# Pairing strands and covering side chains on deoxyribose-phosphate aldolase

How can a small protein satisfy backbone hydrogen bonds while also covering aromatic and aliphatic side chains? That was the problem posed by the strands and flanking helices of this site on deoxyribose-phosphate aldolase from Staphylococcaceae. None of these binders was made or assayed, so structures and outcomes alike are predictions.

The target: MNFEKYIDHTLLKPESTRAQIDNIIEEAKNYHFKSICVNPTHVAYAHEKLADSDVLVCTVIGFPLGANTPEVKAFETTNAIDNGADEIDMVINIGALKDGRYDDVQKDIEAVVKAAQGKTVKVIIETTLLTGDEKVKACELSKAAQATFVKTSTGFAGGGATVADVKLMKETVG

The starting minibinder, 66 residues long: MRLAAQVTANLSSKDIKKVIKLLIEAEGKSDEEKLKVLKEINELMESKPSSLNDEDAVQYTLYFPD

Predicted complex (target, then binder):
């Protein structure tokens, strides 16, 4: 069958406990979600607890600000994969994008994609902080860097996906 | 390249199953038809107040089907 799992269940609050991680793992198994997303410090634990399941472990890189250096983001990525992450959600360098420093934005994404060694990389563009033209440019740079997905938002900047943003992003990436 | 959307909502198990069903129905549809499904999902999520408190609001990433 060609049914694909469509939902990543996320717990990224800084005060999250292992008991709360256990709860999202159980929900993800029960609803047959694709993955859970947890902060990097929880990746090894989540990986261990999901060893007998097809639910994947996603974690975040340069999160939520996107303001870490590319070298730090690459190290975070390597570290997360070594601890059992299956997917990587990085945040774009928003300030560099607004400065028009497009090569820097693309190289930042490329550093994470290279460190991910073929695993899924989603680039969070943080739509609530961008103009329409900046959303288009962020998606173009993410595609040029060979990321796997563009993703709308961190959830930490006061907004989430809108139909208008999803339409614009999809039209941009093809 | 593919698209993912971040949403925050307080969803019951019934609502989660409905969202999954809508995403499955979008499989193989045109981009325009997929956007109509996203609109329906967003309307469902907006109609569910976080009436208990913000601690019950949960974040999901929706992977849009090809």
């Amino acid at each position: 069958m060609n049914f694909e799992k469509y939902i990543d269940h996320t717990l990224l609050k800084p005060e999250s406990t292992r008991a709360q991680i256990d709860n999202i793992i159980e929900e993800a198994k029960n609803y047959h979600f694709k993955s859970i997303c947890v902060n990097p410090t929880h990746v090894a634990y989540a990986h261990e607890k999901l060893a007998d399941s097809d639910v994947l472990v996603c974690t975040v890189i340069g999160f939520p600000l996107g303001a870490n250096t590319p070298e730090v983001k690459a190290f975070e990525t390597t570290n997360a994969i070594d601890n059992g992450a299956d997917e990587i959600d990085m945040v774009i360098n928003i300030g560099a994008l607004k400065d028009g420093r497009y090569d820097d934005v693309q190289k930042d994404i490329e550093a994470v994609v290279k460190a991910a060694q073929g695993k899924t990389v989603k680039v969070i563009i943080e739509t609530t902080l961008l103009t329409g033209d900046e959303k288009v440019k962020a998606c173009e740079l993410s595609k040029a860097a060979q990321a796997t997905f563009v993703k709308t938002s961190t959830g930490f900047a006061g907004g989430g996906a809108t139909v208008a943003d999803v339409k614009l992003m999809k039209e941009t990436v093809g | 390249m593919r698209l993912a959307a971040q949403v925050t909502a307080n969803l019951s198990s019934k609502d989660i199953k409905k969202v999954i069903k809508l995403l499955i129905e979008a499989e193989g549809k045109s981009d325009e038809e997929k956007l109509k499904v996203l609109k329906e999902i967003n309307e469902l999520m907006e109609s569910k107040p976080s009436s208990l408190n913000d601690e019950d609001a949960v974040q999901y990433t929706l992977y849009f089907p090809d």

Each candidate was built on the best design so far, which we'll call the template.

## Leu3Lys and Gln6Phe

Leu3Lys and Gln6Phe, in the binder's first strand, were together predicted to be damaging. Leu3 had rested against target Val150, Val166 and Met169, while Gln6 hydrogen-bonded to target Lys151. Burying a charge or removing that bond could have been costly, but the candidate could not be placed reliably.

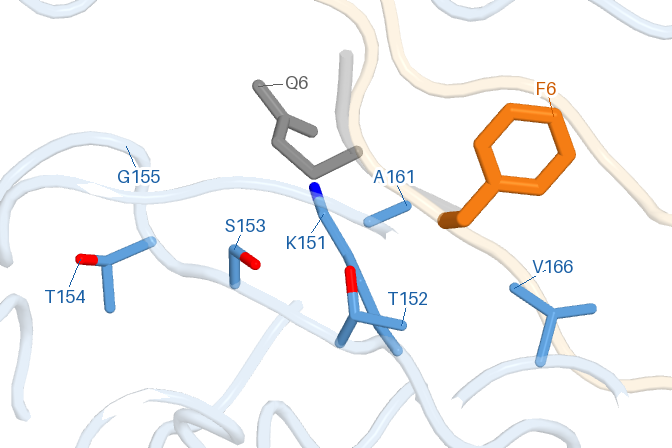
Gln6Phe near target Lys151 and Ser153, with the old side chain gray, the new one orange and target residues blue. Dashes in these pictures mark polar contacts in a single prediction; the text goes by what most predictions agree on, which may be fewer bonds.

## Met1Trp, Arg2Glu and Thr61His

Predicted affinity was far lower with Met1Trp, Arg2Glu and Thr61His. Binder Met1 had nestled among target residues including Phe149 and Val173, Arg2 had paired with the target backbone, and Thr61 had hydrogen-bonded to target Asp8 and Lys151. Larger rings may not have fitted, though no trustworthy pose emerged.

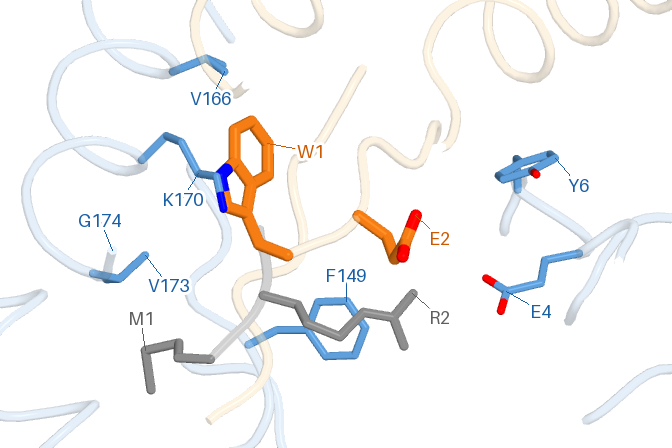
Met1Trp and Arg2Glu, laid onto the earlier design's pose, near target Phe149, Lys170 and Val173.

## Leu62Val

On its own, Leu62Val was predicted to be harmful. This second-strand leucine had only grazed target Tyr6 and Ile7, and the valine's placement was uncertain, so the contacts left the loss unexplained.

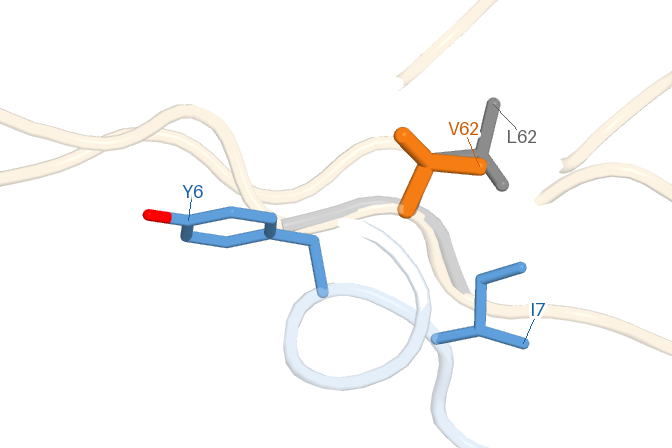
Leu62Val beside target Tyr6 and Ile7.

## Leu3Val, Asn42Glu and Leu52Tyr

With Leu3Val, Asn42Glu and Leu52Tyr, the modelled interface improved greatly, and this became the template. The shorter Val3 kept target Met169 and exchanged Val150 and Val166 for Lys170. Glu42, in the binder's second helix, still touched target Val163 and added a hydrogen bond to its backbone. In a binder loop, Tyr52 reached target Lys13 and Phe156, where leucine had made no lasting contact. Any of the three could have contributed.

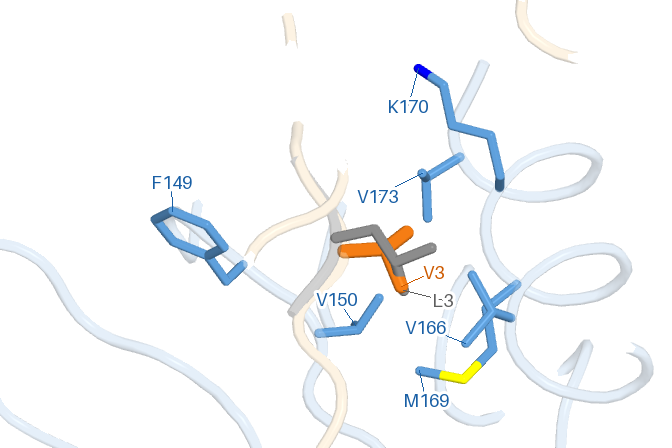
Leu3Val among target Val150, Val166, Met169 and Lys170.

## Ile20Trp and Asp54Glu

Combining Ile20Trp with Asp54Glu was predicted to be severely damaging. From the binder's first helix, Ile20 had touched target Glu4, Tyr31 and Phe33, whereas tryptophan kept only Phe33. Binder Ser13 and Ile16 also lost contacts with target Tyr31, suggesting that the bulky ring displaced the helix. In the loop, Glu54 lacked the backbone hydrogen bond that Asp54 had made to target Lys13.

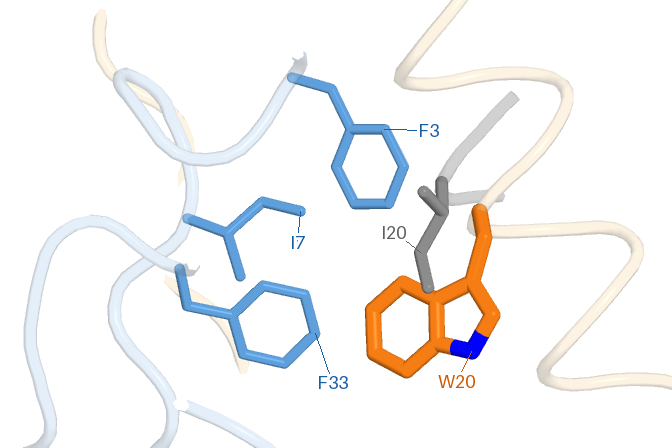
Ile20Trp near target Phe3, Ile7 and Phe33, with the old binder laid onto the new pose.

## Val7Trp

The single swap Val7Trp was predicted to be advantageous and was carried forward. Valine, in the first strand, had scarcely reached target Ala161. Tryptophan lay against it and hydrogen-bonded to its backbone. An indole offers both a broad face and an NH donor, which plausibly outweighed losses such as the bond from binder Gln6 to target Lys151.

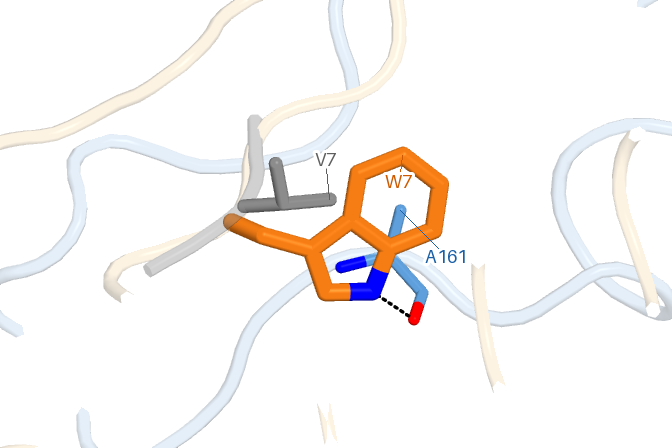
Val7Trp beside target Ala161.

## Ser13Asp and Leu62Val

Predicted affinity was higher with Ser13Asp and Leu62Val, and both entered the template. In the first helix, Asp13 kept serine's hydrogen bond to target Tyr31 and added packing against it. Val62 gave up leucine's contact with target Ile7. It is tempting to credit the aspartate, since Leu62Val alone had been unfavorable, but that comparison used a different template.

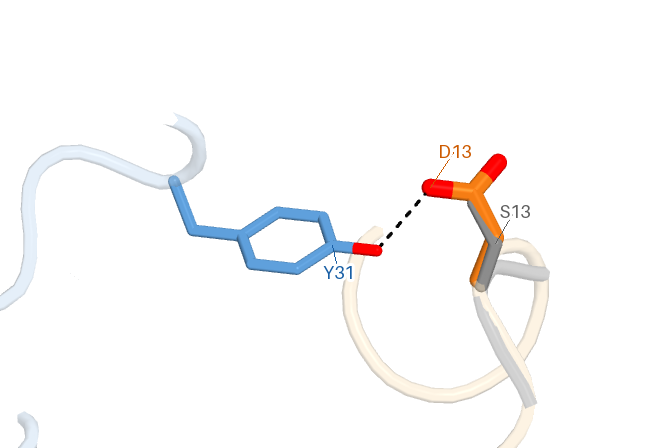
Ser13Asp beside target Tyr31.

## Leu35Gln, Glu55Arg and Tyr60Glu

The modelled interface deteriorated sharply with Leu35Gln, Glu55Arg and Tyr60Glu. Gln35 lost leucine's packing against target Val163 and Lys167. In the second strand, Glu60 hydrogen-bonded to target His9 but left Phe33, which tyrosine had covered. Binder position 55 stayed peripheral, so lost nonpolar contact seemed the likelier cause.

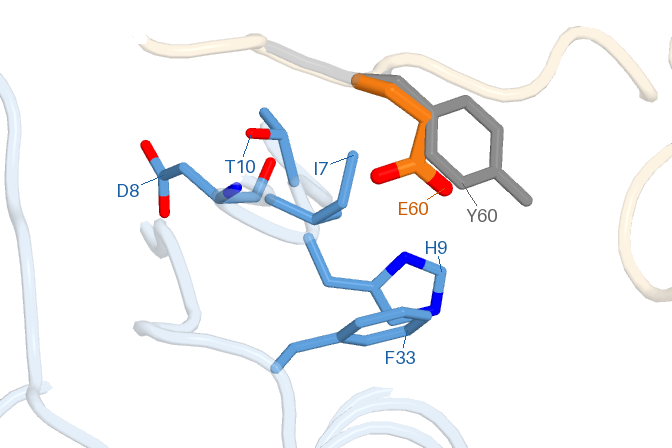
Tyr60Glu near target His9 and Phe33.

## Lys39Ile and Tyr60Phe

Lys39Ile with Tyr60Phe was predicted to be very harmful. Either residue at binder position 39 touched target Val163, while Phe60 kept target Phe33 but shifted from His9 to Ile7. Binder Lys17 and Leu35 lost contact with target Tyr31 and Val163, respectively. These modest shifts did not readily explain so large a drop.

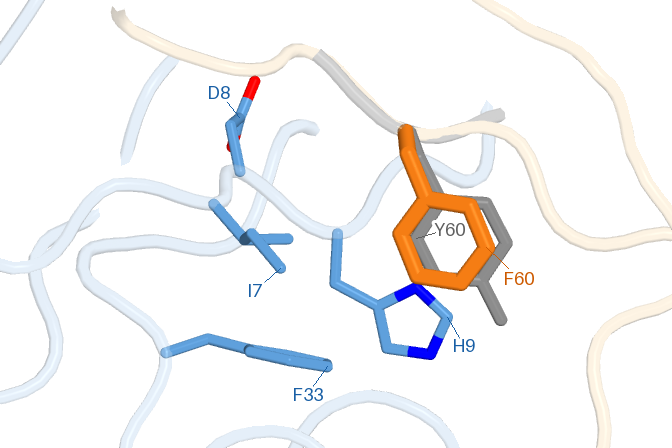
Tyr60Phe among target Ile7, His9 and Phe33.

## Arg2Asn and Lys39Tyr

Arg2Asn and Lys39Tyr were predicted to be tolerated, with no clear gain, so the template stood. Asn2 preserved the backbone hydrogen bonds to target Thr148 and Val150, which need no particular side chain. Tyr39 leaned on target Val163 as lysine had.

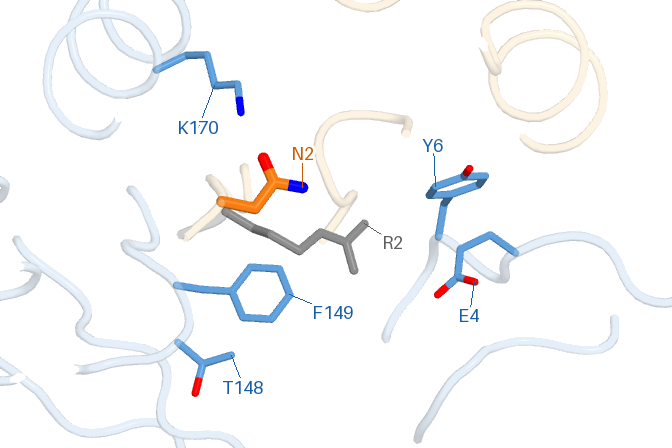
Arg2Asn near target Thr148 and Phe149.

## Ile16Leu and Tyr60Phe

For Ile16Leu plus Tyr60Phe, predicted affinity was much lower. Leu16 retained isoleucine's contacts with target Tyr31 and Phe33, while Phe60 touched target Ile7 and His9 but lost Phe33. In neither candidate did Phe60 span His9 and Phe33 as tyrosine had. Perhaps the hydroxyl helped position the ring, although this swap was not isolated.

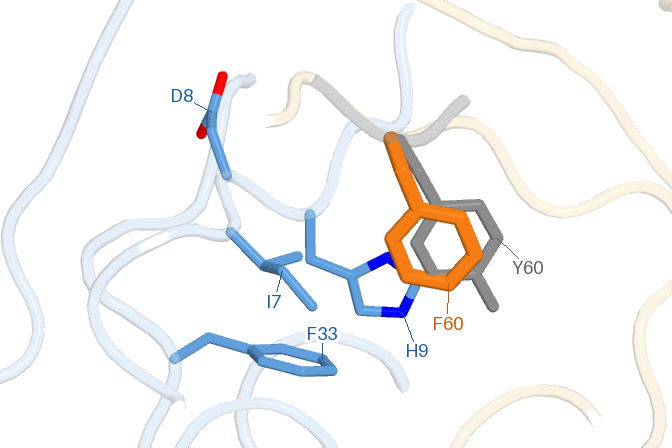
Tyr60Phe with target Ile7, Asp8, His9 and Phe33.

## Asp13Val and Tyr60Gln

Asp13Val and Tyr60Gln made the modelled interface deteriorate badly. Val13 still touched target Tyr31, but its side chain could not hydrogen-bond. Gln60 bonded to target His9 yet lost tyrosine's packing on both His9 and Phe33. A polar contact apparently could not make up for these combined losses.

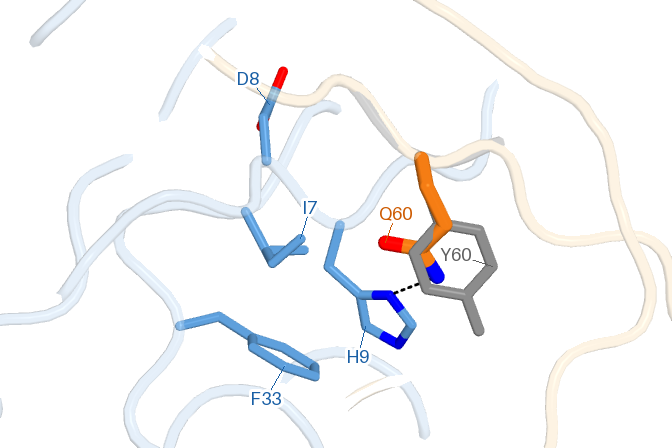
Tyr60Gln near target His9 and Phe33.

## Ile16Phe, Leu38Arg and Glu55Gln

The candidate carrying Ile16Phe, Leu38Arg and Glu55Gln had far lower predicted affinity. Phe16 stayed on target Tyr31 and Phe33, but binder Asp13 and Ile20 lost their packing on Tyr31, possibly through crowding. Leu38 had brushed target Val163 and Val166, whereas arginine brought a potentially repulsive charge near target Lys170. Gln55 gained a backbone hydrogen bond to target Lys13, evidently too little to compensate.

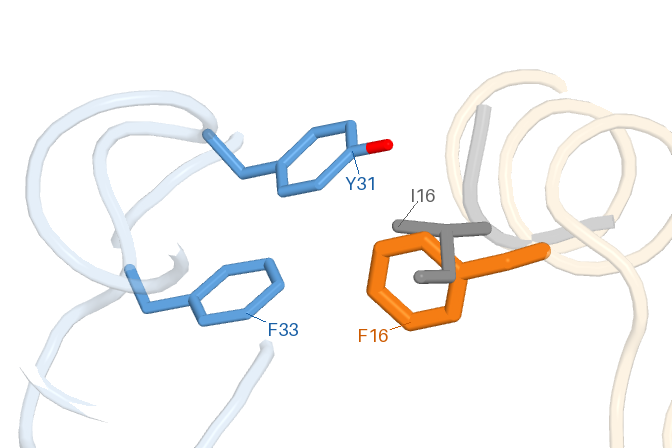
Ile16Phe beside target Tyr31 and Phe33.

## Val3Phe

Val3Phe alone was predicted to be highly damaging. The ring kept target Lys170 and exchanged Met169 for Val150, while binder Phe64 lost contact with target Val166. This position probably had room for a compact aliphatic group, with a ring fitting only at its neighbors' expense.

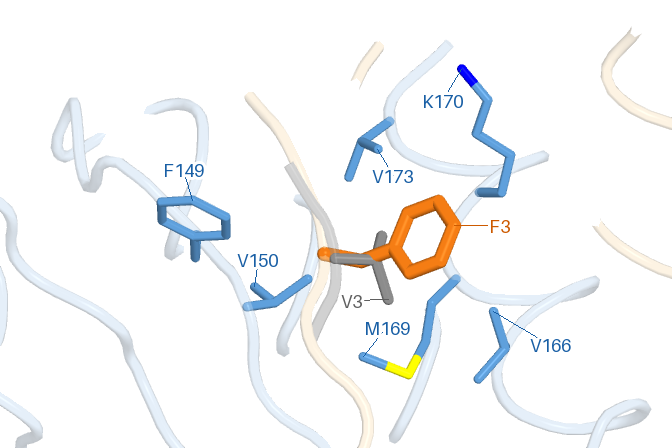
Val3Phe among target Val150, Val166, Met169 and Lys170.

## Arg2Glu, Ala4Ser and Glu27Ser

Together, Arg2Glu, Ala4Ser and Glu27Ser were predicted to be harmful. Strand pairing survived, and Glu2 even gained a salt bridge to target Lys170. However, Ser4 lost alanine's packing against target Phe149 and Lys151, and Ser27, in a loop, kept a hydrogen bond to target Tyr6 without glutamate's packing. The lost surface contact may have outweighed the new charge pair.

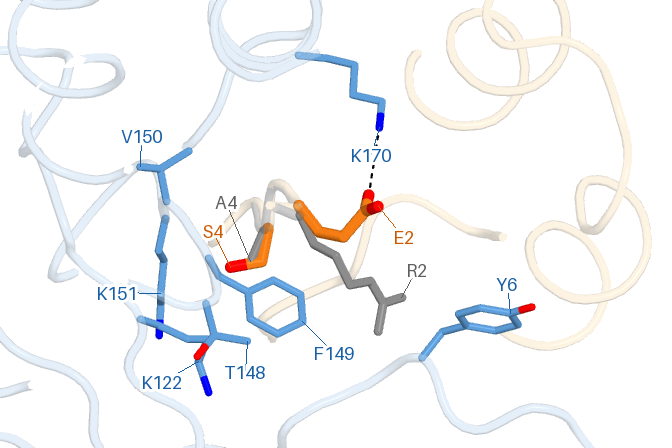
Arg2Glu and Ala4Ser near target Phe149, Lys151 and Lys170.

## Tyr63Ile

Tyr63Ile was predicted to be harmless, leaving the design about level, and was not kept. Isoleucine maintained the second strand's backbone pairing with target Tyr6 and its packing on Tyr6, Lys34 and Phe149. Tyrosine's additional reach to target Lys122 seemed dispensable.

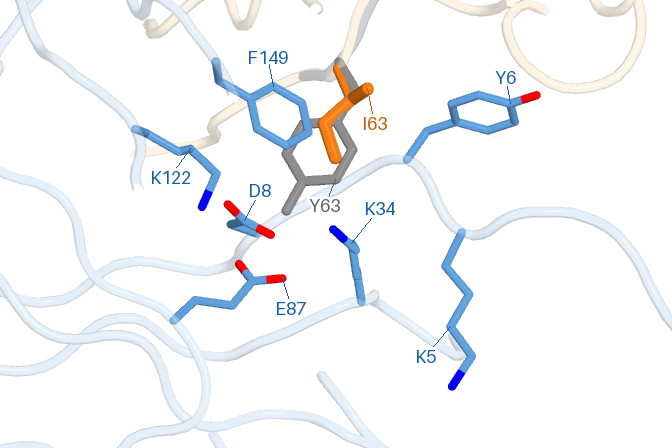
Tyr63Ile among target Tyr6, Lys34, Lys122 and Phe149.

## The resulting design

The best design overall was: MRVAAQWTANLSDKDIKKVIKLLIEAEGKSDEEKLKVLKEIEELMESKPSSYNDEDAVQYTVYFPD

It carried Leu3Val, Val7Trp, Ser13Asp, Asn42Glu, Leu52Tyr and Leu62Val. Its interface was modelled with confidence, and its predicted affinity was far higher than that of the start, although Tyr52 no longer made a steady target contact.

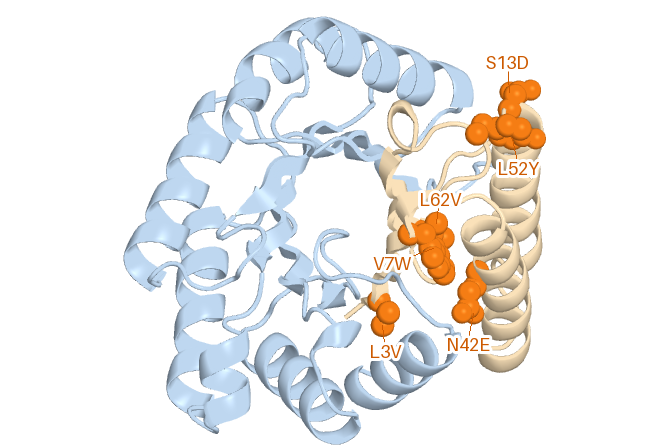
The whole final complex, with the target pale blue, the binder pale orange and side chains that differ from the start as orange spheres.

## What this target wants from a binder

The predictions favored two binder strands paired with the target's backbone, through positions 2, 4 and 6 and positions 59, 61 and 63. Some of these side chains could vary, as Asn2 and Ile63 showed. The clearest preferences, from single swaps, were compact valine over phenylalanine at binder position 3 and tryptophan over valine at position 7, beside target Ala161.

Combined swaps gave less certain support to binder Tyr60 across target His9 and Phe33, and to a hydrogen-bonding Asp13 with aliphatic Ile16 and Ile20 around target Tyr31. They also favored keeping binder Met1 and Ala4 against target Phe149, and nonpolar Leu35 and hydrogen-bonding Glu42 at target Val163.

With the same caution, the predictions argued against replacing binder Tyr60, putting large rings at binder positions 1, 16 or 20, or placing positive charge at 3 or 38. Candidates that gained a hydrogen bond or salt bridge while surrendering established packing often fared worse.